Student: The target is outer membrane protein assembly factor BamE from Candidatus Pelagibacteraceae: MNIFKKLTILMLIFFTTQCAYVDKEISKSQEKEKSILEQYLGKKSSSLKDRLGEPTNIIFNSPYKIYVYKKSQLIITCERRFYINPKKDIVEKFDSQNCINK

The starting binder is an antibody Fv, numbered sequentially along each chain: VH: EVQLVESGGGLVQPGGSLRLSCAASGFTSSNNISHWVRQAPGKGLEWVGALYSSGKTVYNSNLKSRFTISRDTSKNTVYLQMNSLRAEDTAVYYCARDDYEYDEFLTEYWGQGTLVTVSS VL: DIQMTQSPSSLSASVGDRVTITCRASESVLRFLSWYQQKPGKAPKLLIYNAKFLKSGVPSRFSGSGSGTDFTLTISSLQPEDFATYYCKQYYGDHSTFGQGTKVEIK

This is the structural model for those sequences.
């Protein structure tokens, strides 16, 4: 096996180990994110405004009123959505995309 | 660097009033919750109340009628107004802040405290 | 307000011991409980939030567990710098409550 083939194999090994490390760190951050956002489940929509301020956007998509919170981080946008039962005025679910917690 | 500095403590007679200040610096977000916590000499921590970023105030139910939390956003300062003071209000008063930050969510910061002594 | 009861009120331990402190809420606070360490003459220091997450810079010998009404702080191997008073705090809803504290003393 020549030196070029050895270097290519070593680069592939580095790449795969870095991908696994990044995936693990993303999973840890998502677990923290979920744990933090769970505090709002079953709460009135005012609890979101008390802690997080005014939403970036409000979307009305039956059966929910959706508060959207966006935060720019370098080249990605962290987006958090809270799904509010408009009759009860309570947060029933949430999701987040591209949000990193250390 | 985040800093909280309490001031305004001192000796006051029973029935008197005192206003404590908590000056903040180094915070990168305006979306914080400010707390007042007190500790009587040799005793545990007692939550006094909080001021939300929305301006909503909430209080320990036992202190609600005598204590008021307010802020001056232009000075980044939170106040605790204490009225009808009693000997049992003698304590070190701490201010604390939660700061919503991307990588420091739910982080709490504390000042060093200011002593209030209520005595004849 | 939600009542928080810590147990024990004090304990004596040696360096290297495993220390366990419990906190019980009068009603469910879900996972919205934090643990603080306080040394004499100092402000409290946050150790653990949301029952189990270590604040950045806190040694891994500290751990937290529980949900609902029953919570535990564990120090796996007590160090000299860990002799302090420990407090739980609930923050379910818009009010907070501290436990009465647990003093950890050198045996």
């Amino acid at each position: 096996m020549n030196i070029f083939k050895k270097l290519t194999i070593l680069m592939l090994i580095f790449f795969t180990t870095q991908c696994a490390y990044v995936d693990k760190e993303i999973s840890k951050s998502q677990e923290k994110e979920k744990s933090i956002l769970e505090q709002y489940l079953g709460k009135k929509s005012s609890s979101l405004k008390d802690r997080l301020g005014e939403p970036t956007n409000i979307i009305f998509n039956s059966p929910y009123k959706i508060y959207v919170y966006k935060k720019s981080q370098l080249i990605i946008t962290c987006e958090r959505r809270f799904y509010i039962n408009p009759k009860k005025d309570i947060v029933e679910k949430f999701d987040s995309q591209n949000c990193i917690n250390k | 660097e985040v800093q909280l500095v309490e001031s305004g403590g001192g000796l006051v007679q029973p029935g008197g009033s005192l206003r404590l200040s908590c000056a903040a610096s180094g915070f990168t977000s305006s979306n914080n919750i400010s707390h007042w916590v007190r500790q009587a000499p040799g005793k545990g921590l007692e939550w006094v109340g909080a001021l939300y970023s929305s301006g909503k105030t909430v209080y320990n139910s036992n202190l609600k009628s005598r204590f008021t939390i307010s802020r001056d956003t232009s000075k980044n300062t939170v106040y605790l107004q204490m009225n009808s003071l009693r000997a049992e209000d003698t304590a070190v008063y701490y201010c604390a802040r939660d700061d919503y930050e991307y990588d420091e969510f739910l982080t709490e910061y504390w000042g060093q405290g200011t002593l209030v002594t209520v005595s004849s | 307000d939600i009542q928080m009861t810590q147990s024990p009120s004090s304990l004596s331990a040696s360096v290297g011991d495993r220390v366990t402190i419990t906190c019980r809420a009068s009603e469910s606070v879900l996972r919205f409980l934090s643990w603080y360490q306080q040394k004499p003459g100092k402000a409290p220091k946050l150790l653990i939030y949301n029952a189990k997450f270590l604040k950045s810079g806190v040694p891994s010998r500290f751990s937290g567990s529980g949900s609902g009404t029953d919570f535990t702080l564990t120090i796996s191997s007590l160090q000299p710098e860990d002799f302090a008073t420990y407090y739980c705090k609930q923050y379910y809803g818009d009010h907070s409550t501290f436990g009465q504290g647990t003093k950890v003393e050198i045996k």

What does the site look like?

Tutor: It spans the target's helical stretches around Lys32–Gln39 and Lys49–Leu52, strand residues including Lys71 and Arg80, and loop residues such as Lys43 and Lys102. Every structure and outcome we discuss is computed, not measured.

Student: The first step is VL Asn50→Gln/Tyr92→Met. Asn50 hydrogen-bonds to target Ser35, and Tyr92 rests against target Lys43. Is the pair predicted to improve complementarity?

Tutor: No, predicted binding worsens. No reliable pose emerges, so neither replacement can be singled out.

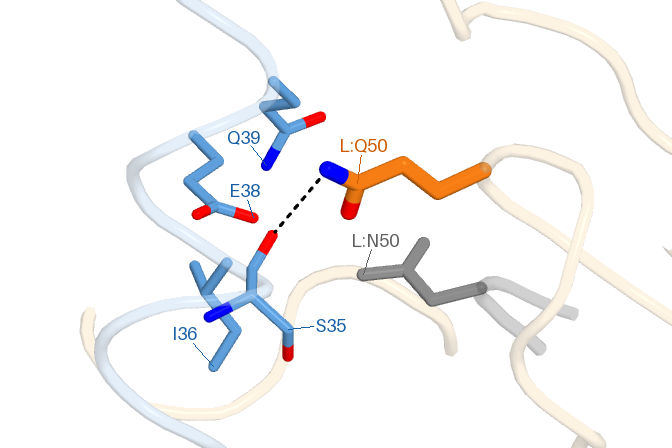
VL Asn50→Gln near target Ser35, Ile36, Glu38 and Gln39, with the old side chain gray, the new one orange and target residues blue. These views use one predicted model apiece and draw its polar contacts as dashes; a bond that most other predictions lack is treated as absent in the text.

Student: VH Ser53, in CDR-H2, only grazes target Lys49, Asp50 and Arg51. Is Ser53→Gly expected to bind more strongly?

Tutor: No, it is predicted to bind about as well, so we keep the starting design. Glycine still brushes Asp50, and the serine probably contributes little.

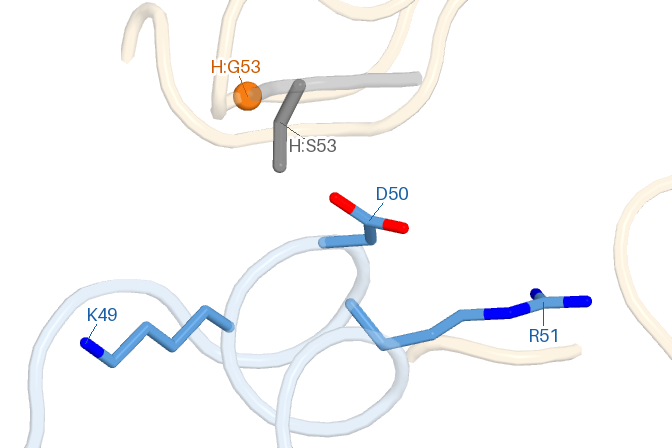
VH Ser53→Gly beside target Lys49, Asp50 and Arg51.

Student: VH Tyr52 lies against target Asp50, and VH Phe105 against target Ile36. Is Tyr52→Arg/Phe105→Tyr bad news?

Tutor: Yes, modelled binding suffers. The pose is too uncertain for contacts to explain why.

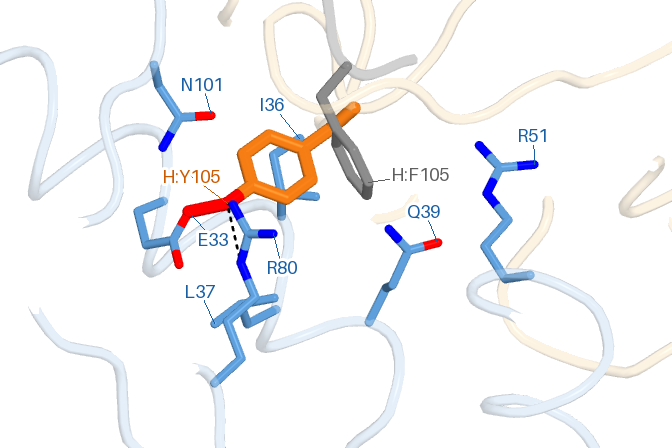
VH Phe105→Tyr amid target Ile36, Leu37, Arg80 and neighbours.

Student: VH Tyr102, in CDR-H3, touches target Lys71 and Cys78, while VL Phe32 touches target Gln39. Does Tyr102→Trp/Phe32→Asn improve the fit?

Tutor: Yes, predicted binding improves greatly, making this the best design so far. Trp102 spreads across target Tyr69, Lys70, Lys71, Cys78 and Arg80, and its backbone hydrogen-bonds to Arg80. Asn32 only skims Gln39 and Lys43. The broad indole plausibly suits the long hydrocarbon stems of lysine and arginine, though this step cannot apportion credit.

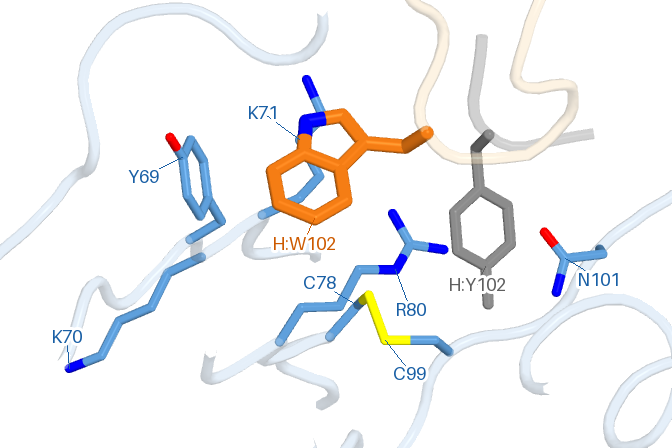
VH Tyr102→Trp with target Tyr69, Lys70, Lys71, Cys78 and Arg80.

Student: VH Leu106 now lacks a steady contact, and VL Leu30 just brushes target Gln39 and Lys43. Is Leu106→His/Leu30→Arg a stronger binder?

Tutor: Yes, stronger by prediction, and both replacements carry forward. Arg30 hydrogen-bonds to the backbone of target Glu38, Gln39 and Leu41, while His106 grazes Arg51. Arginine can reach exposed carbonyls at a helix end, a likely benefit, although it isn't tested alone.

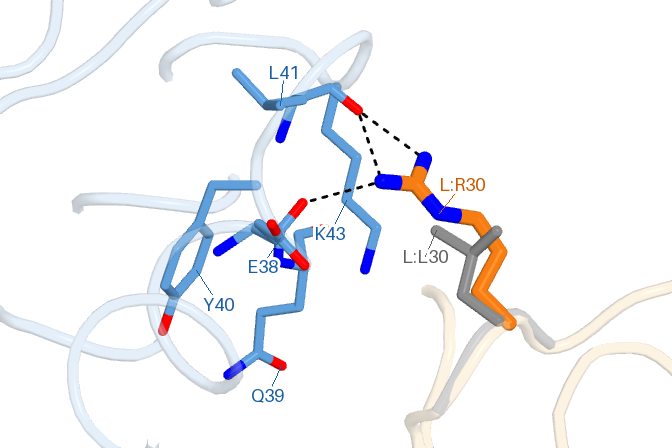
VL Leu30→Arg beside target Glu38, Gln39, Tyr40, Leu41 and Lys43.

Student: VH Tyr52 still leans on target Asp50. Is Tyr52→Arg alone bad news?

Tutor: No, the prediction is neutral, and we keep tyrosine. Arginine forms a salt bridge with Asp50, but VL Asp94 also ends up near that acid, and repulsion may offset the gain. This hints that VH Phe105→Tyr is the trouble in the earlier pair, though the background differs.

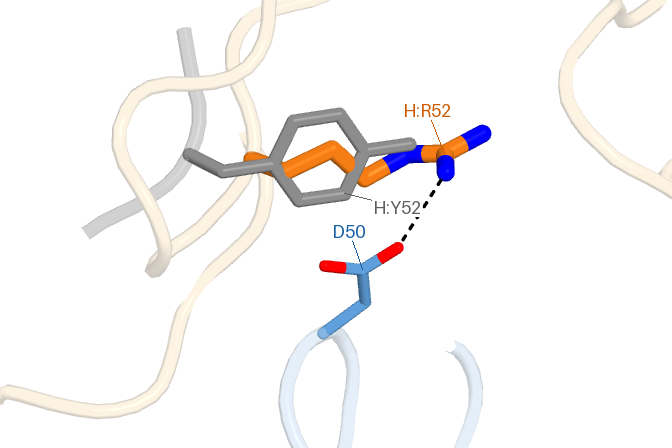
VH Tyr52→Arg next to target Asp50.

Student: VH Asp103 holds target Lys102 through packing, a salt bridge and a backbone hydrogen bond. Does Asp103→Gly improve complementarity?

Tutor: No, computed binding worsens. Glycine makes no lasting contact, and the links from VH Asp98 to target Arg51 and VH Tyr100 to target Arg80 also vanish. Aspartate probably helps anchor the loop.

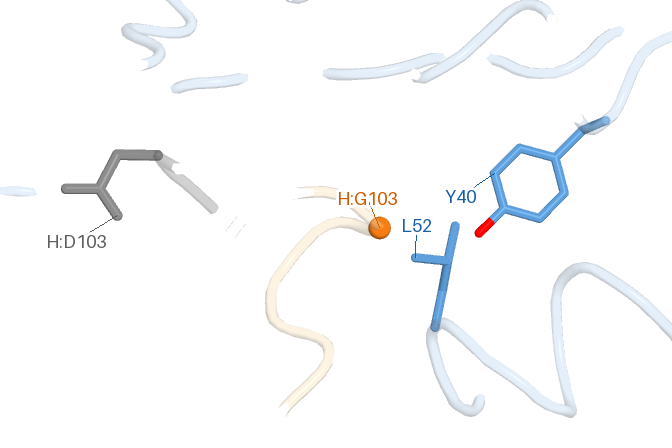
VH Asp103→Gly near target Tyr40 and Leu52, with the old binder overlaid on the new pose.

Student: VH Tyr100 touches target Leu52 and hydrogen-bonds to Arg80. VH Phe105 now sits against target Ile36, Leu37 and Arg80. Does Tyr100→Gly/Phe105→Pro bind more strongly?

Tutor: No, it is predicted to be weaker. Gly100 loses hold, and Pro105 keeps only Ile36. Removing both rings probably leaves this greasy patch poorly covered.

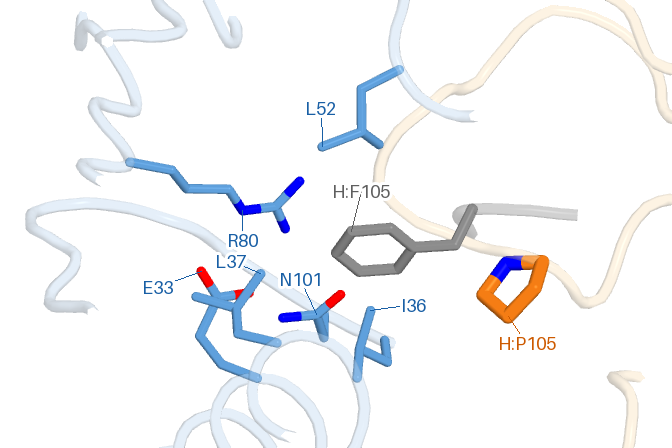
VH Phe105→Pro with target Ile36, Leu37, Leu52 and Arg80.

Student: And VH Phe105→Val by itself, at that same patch: bad news?

Tutor: Yes, predicted binding suffers. Valine reaches only target Ile36, and VL Asn50 and Phe53 lose their packing there. Being hydrophobic seems insufficient without the ring's reach.

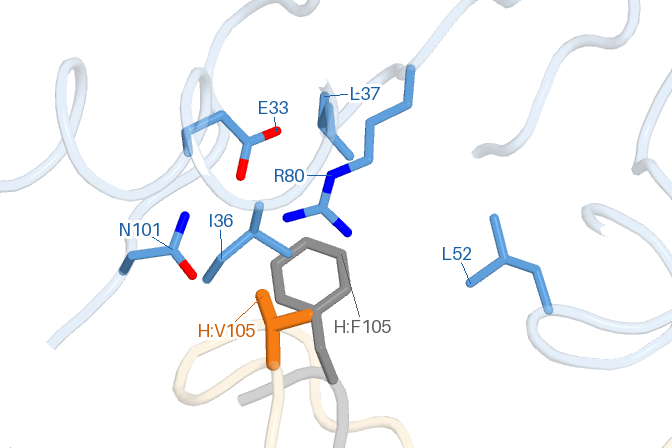
VH Phe105→Val near target Ile36, Leu37 and Arg80.

Student: In the best design so far, VH Trp102 contacts target Lys71 and Cys78, with a backbone bond to Arg80. Does Trp102→Leu improve the fit?

Tutor: No, modelled binding worsens. Leucine moves to target Leu52 and Arg80, its backbone bonding to Arg80 and Asn101. Giving up the Lys71–Cys78 surface is the likely cost, which supports a role for tryptophan in the earlier gain.

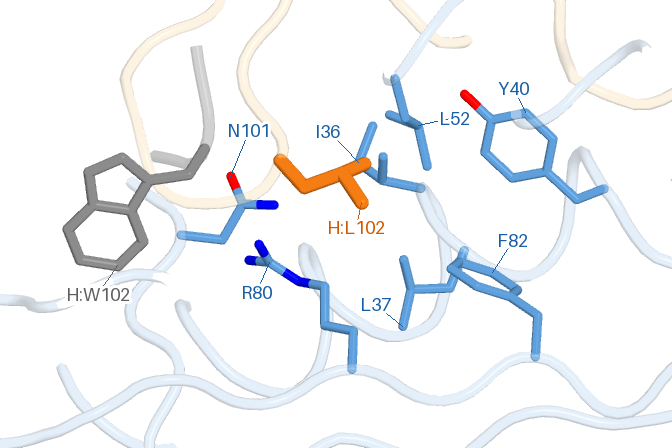
VH Trp102→Leu among target Leu52, Arg80, Asn101 and neighbours.

Student: In CDR-L2, VL Lys52 grazes target Ser35, and VL Phe53 covers target Lys32, Ser35 and Ile36. Is Lys52→Arg/Phe53→Tyr stronger?

Tutor: No, it is expected to bind about as well, and we leave it behind. Arg52 finds no steady partner, while Tyr53 keeps Lys32 and Ser35. Preserving the charge and the ring probably changes little.

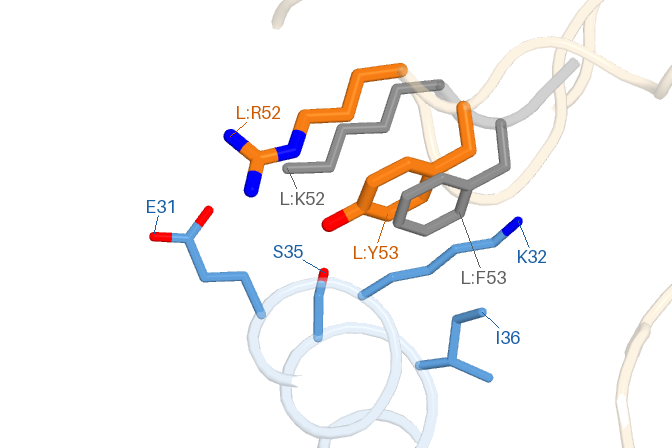
VL Lys52→Arg/Phe53→Tyr along target Glu31, Lys32, Ser35 and Ile36.

Student: Consider VH Trp102→Asn/Glu104→Tyr. Trp102 has its contacts with target Lys71, Cys78 and Arg80, whereas Glu104 only brushes target Lys102. Bad news?

Tutor: Yes, computed binding suffers. Asn102 hardly reaches Lys71, Tyr104 meets target Ile36, and VH Asp103 loses its backbone bond to Lys102. Lost indole packing and a shifted loop could both contribute.

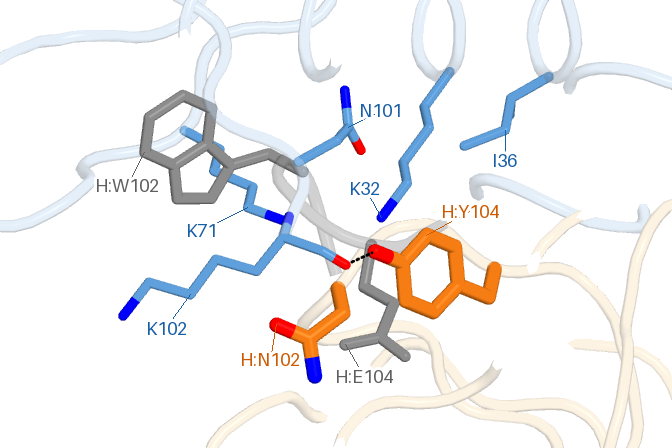
VH Trp102→Asn/Glu104→Tyr near target Ile36, Lys71 and Lys102, with the old binder overlaid on the new pose.

Student: VH Asp103 grips target Lys102, and VL Arg30 bonds to the target backbone around Gln39. Does Asp103→Ile/Arg30→Leu improve complementarity?

Tutor: No, predicted binding worsens sharply. Ile103 settles against target Ile36, Leu37, Leu52 and Arg80, VH Tyr100 loses Leu52 and Arg80, and Leu30 has no stable contact. The new packing apparently cannot repay the lost polar anchors.

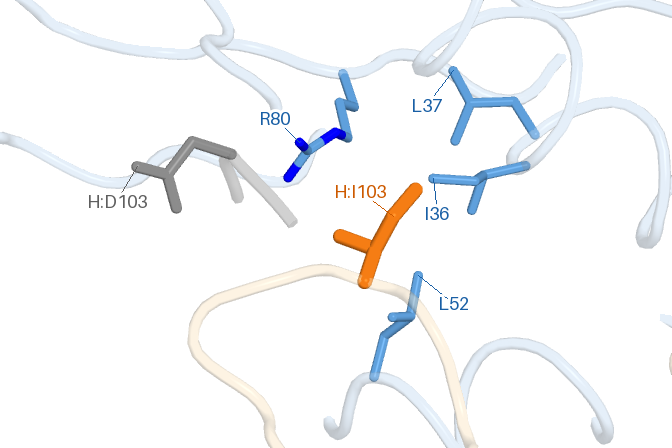
VH Asp103→Ile with target Ile36, Leu37, Leu52 and Arg80, the old binder overlaid on the new pose.

Student: Back to VH Phe105, on target Ile36, Leu37 and Arg80. Is Phe105→Thr a stronger binder?

Tutor: No, the prediction is weaker. Threonine keeps no steady contact, and VH Asp103 loses its backbone bond to target Lys102. A short, polar side chain seems poorly suited to this patch.

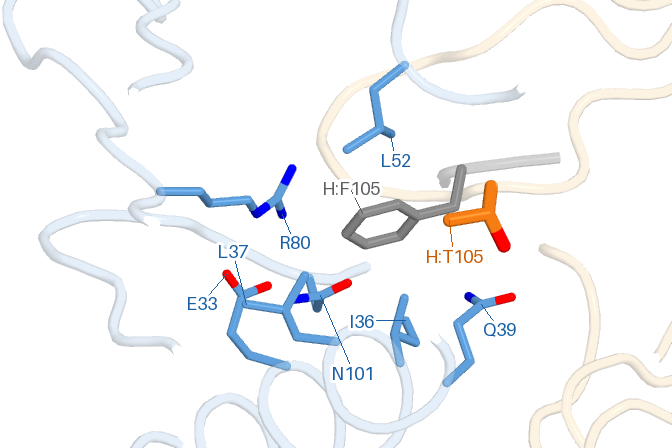
VH Phe105→Thr near target Ile36, Leu37 and Arg80.

Student: What about VH Phe105→Tyr/VL Asn32→Phe? Phe105 fills that patch, and Asn32 skims target Gln39 and Lys43. Is it bad news?

Tutor: Yes, modelled binding suffers badly. Tyr105 hydrogen-bonds to target Glu33 and Arg80 and touches Ile36 and Asn101, but no longer Leu37. Phe32 rests on Gln39. These contacts don't explain so large a drop. Burying a hydroxyl may be costly, or restoring Phe32 may undo part of the earlier gain.

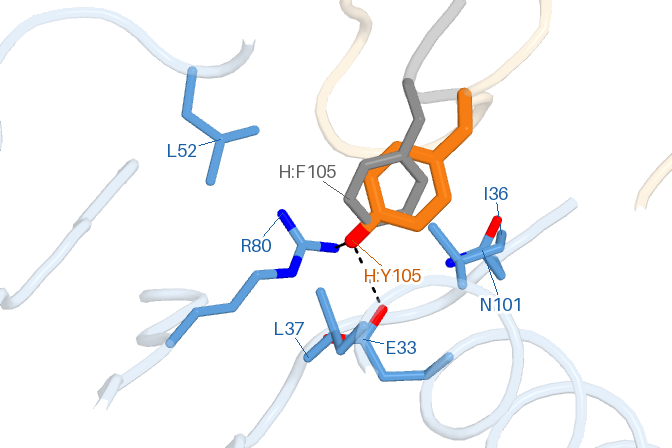
VH Phe105→Tyr with target Glu33, Ile36, Arg80 and Asn101.

Student: VH Glu104 makes only glancing contact with target Lys102. Does Glu104→Ile improve the fit?

Tutor: No, predicted binding worsens. Isoleucine packs against target Ile36 and Arg80, but VH Asp98, Tyr100 and Asp103 lose bonds to target Arg51, Arg80 and Lys102, respectively. As with tyrosine here, a greasier side chain may pull the loop out of position.

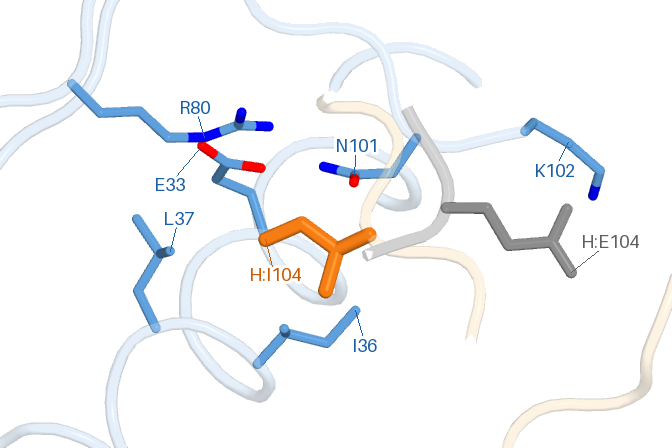
VH Glu104→Ile near target Ile36, Arg80 and Lys102.

Student: VH Ser53 has no steady contact in the best design so far. Is Ser53→Leu stronger?

Tutor: Yes, it is predicted to be stronger, and we keep it. Leucine lies against target Arg51, Leu52 and Gly53, with a backbone hydrogen bond to Asp50. It probably fills space that serine and glycine leave empty. The gain comes despite CDR-H3 losing bonds to Arg51 and Arg80, while VH Glu101 gains a salt bridge with target Lys71.

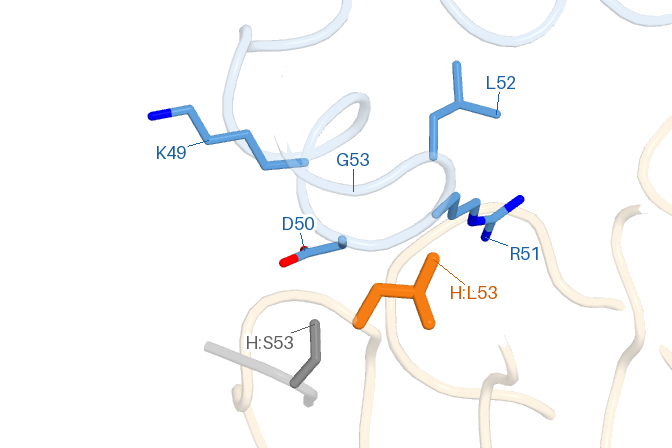
VH Ser53→Leu beside target Asp50, Arg51, Leu52 and Gly53.

Student: Which design comes out best overall?

Tutor: The one carrying VH Ser53→Leu/Tyr102→Trp/Leu106→His and VL Leu30→Arg/Phe32→Asn. It is predicted to bind far better than the start, with a confidently modelled interface.

Its sequence is: VH: EVQLVESGGGLVQPGGSLRLSCAASGFTSSNNISHWVRQAPGKGLEWVGALYLSGKTVYNSNLKSRFTISRDTSKNTVYLQMNSLRAEDTAVYYCARDDYEWDEFHTEYWGQGTLVTVSS VL: DIQMTQSPSSLSASVGDRVTITCRASESVRRNLSWYQQKPGKAPKLLIYNAKFLKSGVPSRFSGSGSGTDFTLTISSLQPEDFATYYCKQYYGDHSTFGQGTKVEIK

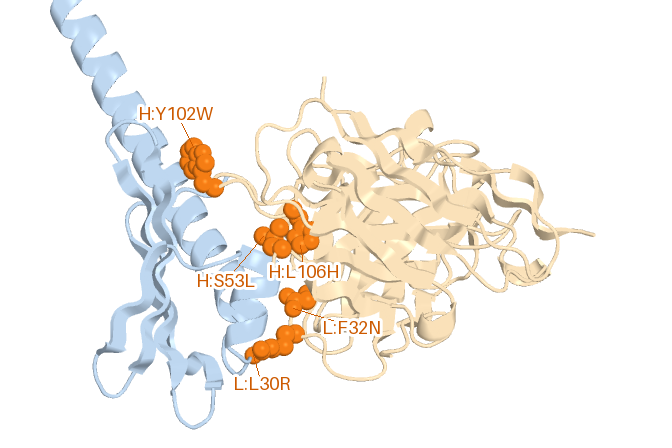
The final complex, with the target pale blue, the binder pale orange and side chains that differ from the start as orange spheres.

Student: So what does this target want from a binder?

Tutor: The predictions favor a large aromatic at VH 102, where tryptophan finally rests on target Lys71, Gln73 and Ile100. They favor phenylalanine at VH 105 against target Ile36, and leucine at VH 53 over target Arg51–Gly53.

Around that packing, they favor polar anchors: VH Asp103 at target Lys102, VH Glu101 at Lys71, and VH Ser54 and Lys56 at Asp50. VL Arg30 bonds to the target backbone near Gln39, VL Asn50 to Ser35, and VL Tyr92 meets Lys43, though these are only tested in pairs. VH 52 and VL 52–53 tolerate the replacements tried.

Avoid shrinking VH 102 or 105, stripping the aspartate from VH 103, or making VH 104 greasy, and be wary of tyrosine at VH 105. New contacts with the target's Ile36 patch are not predicted to pay when they displace the loop's existing hold.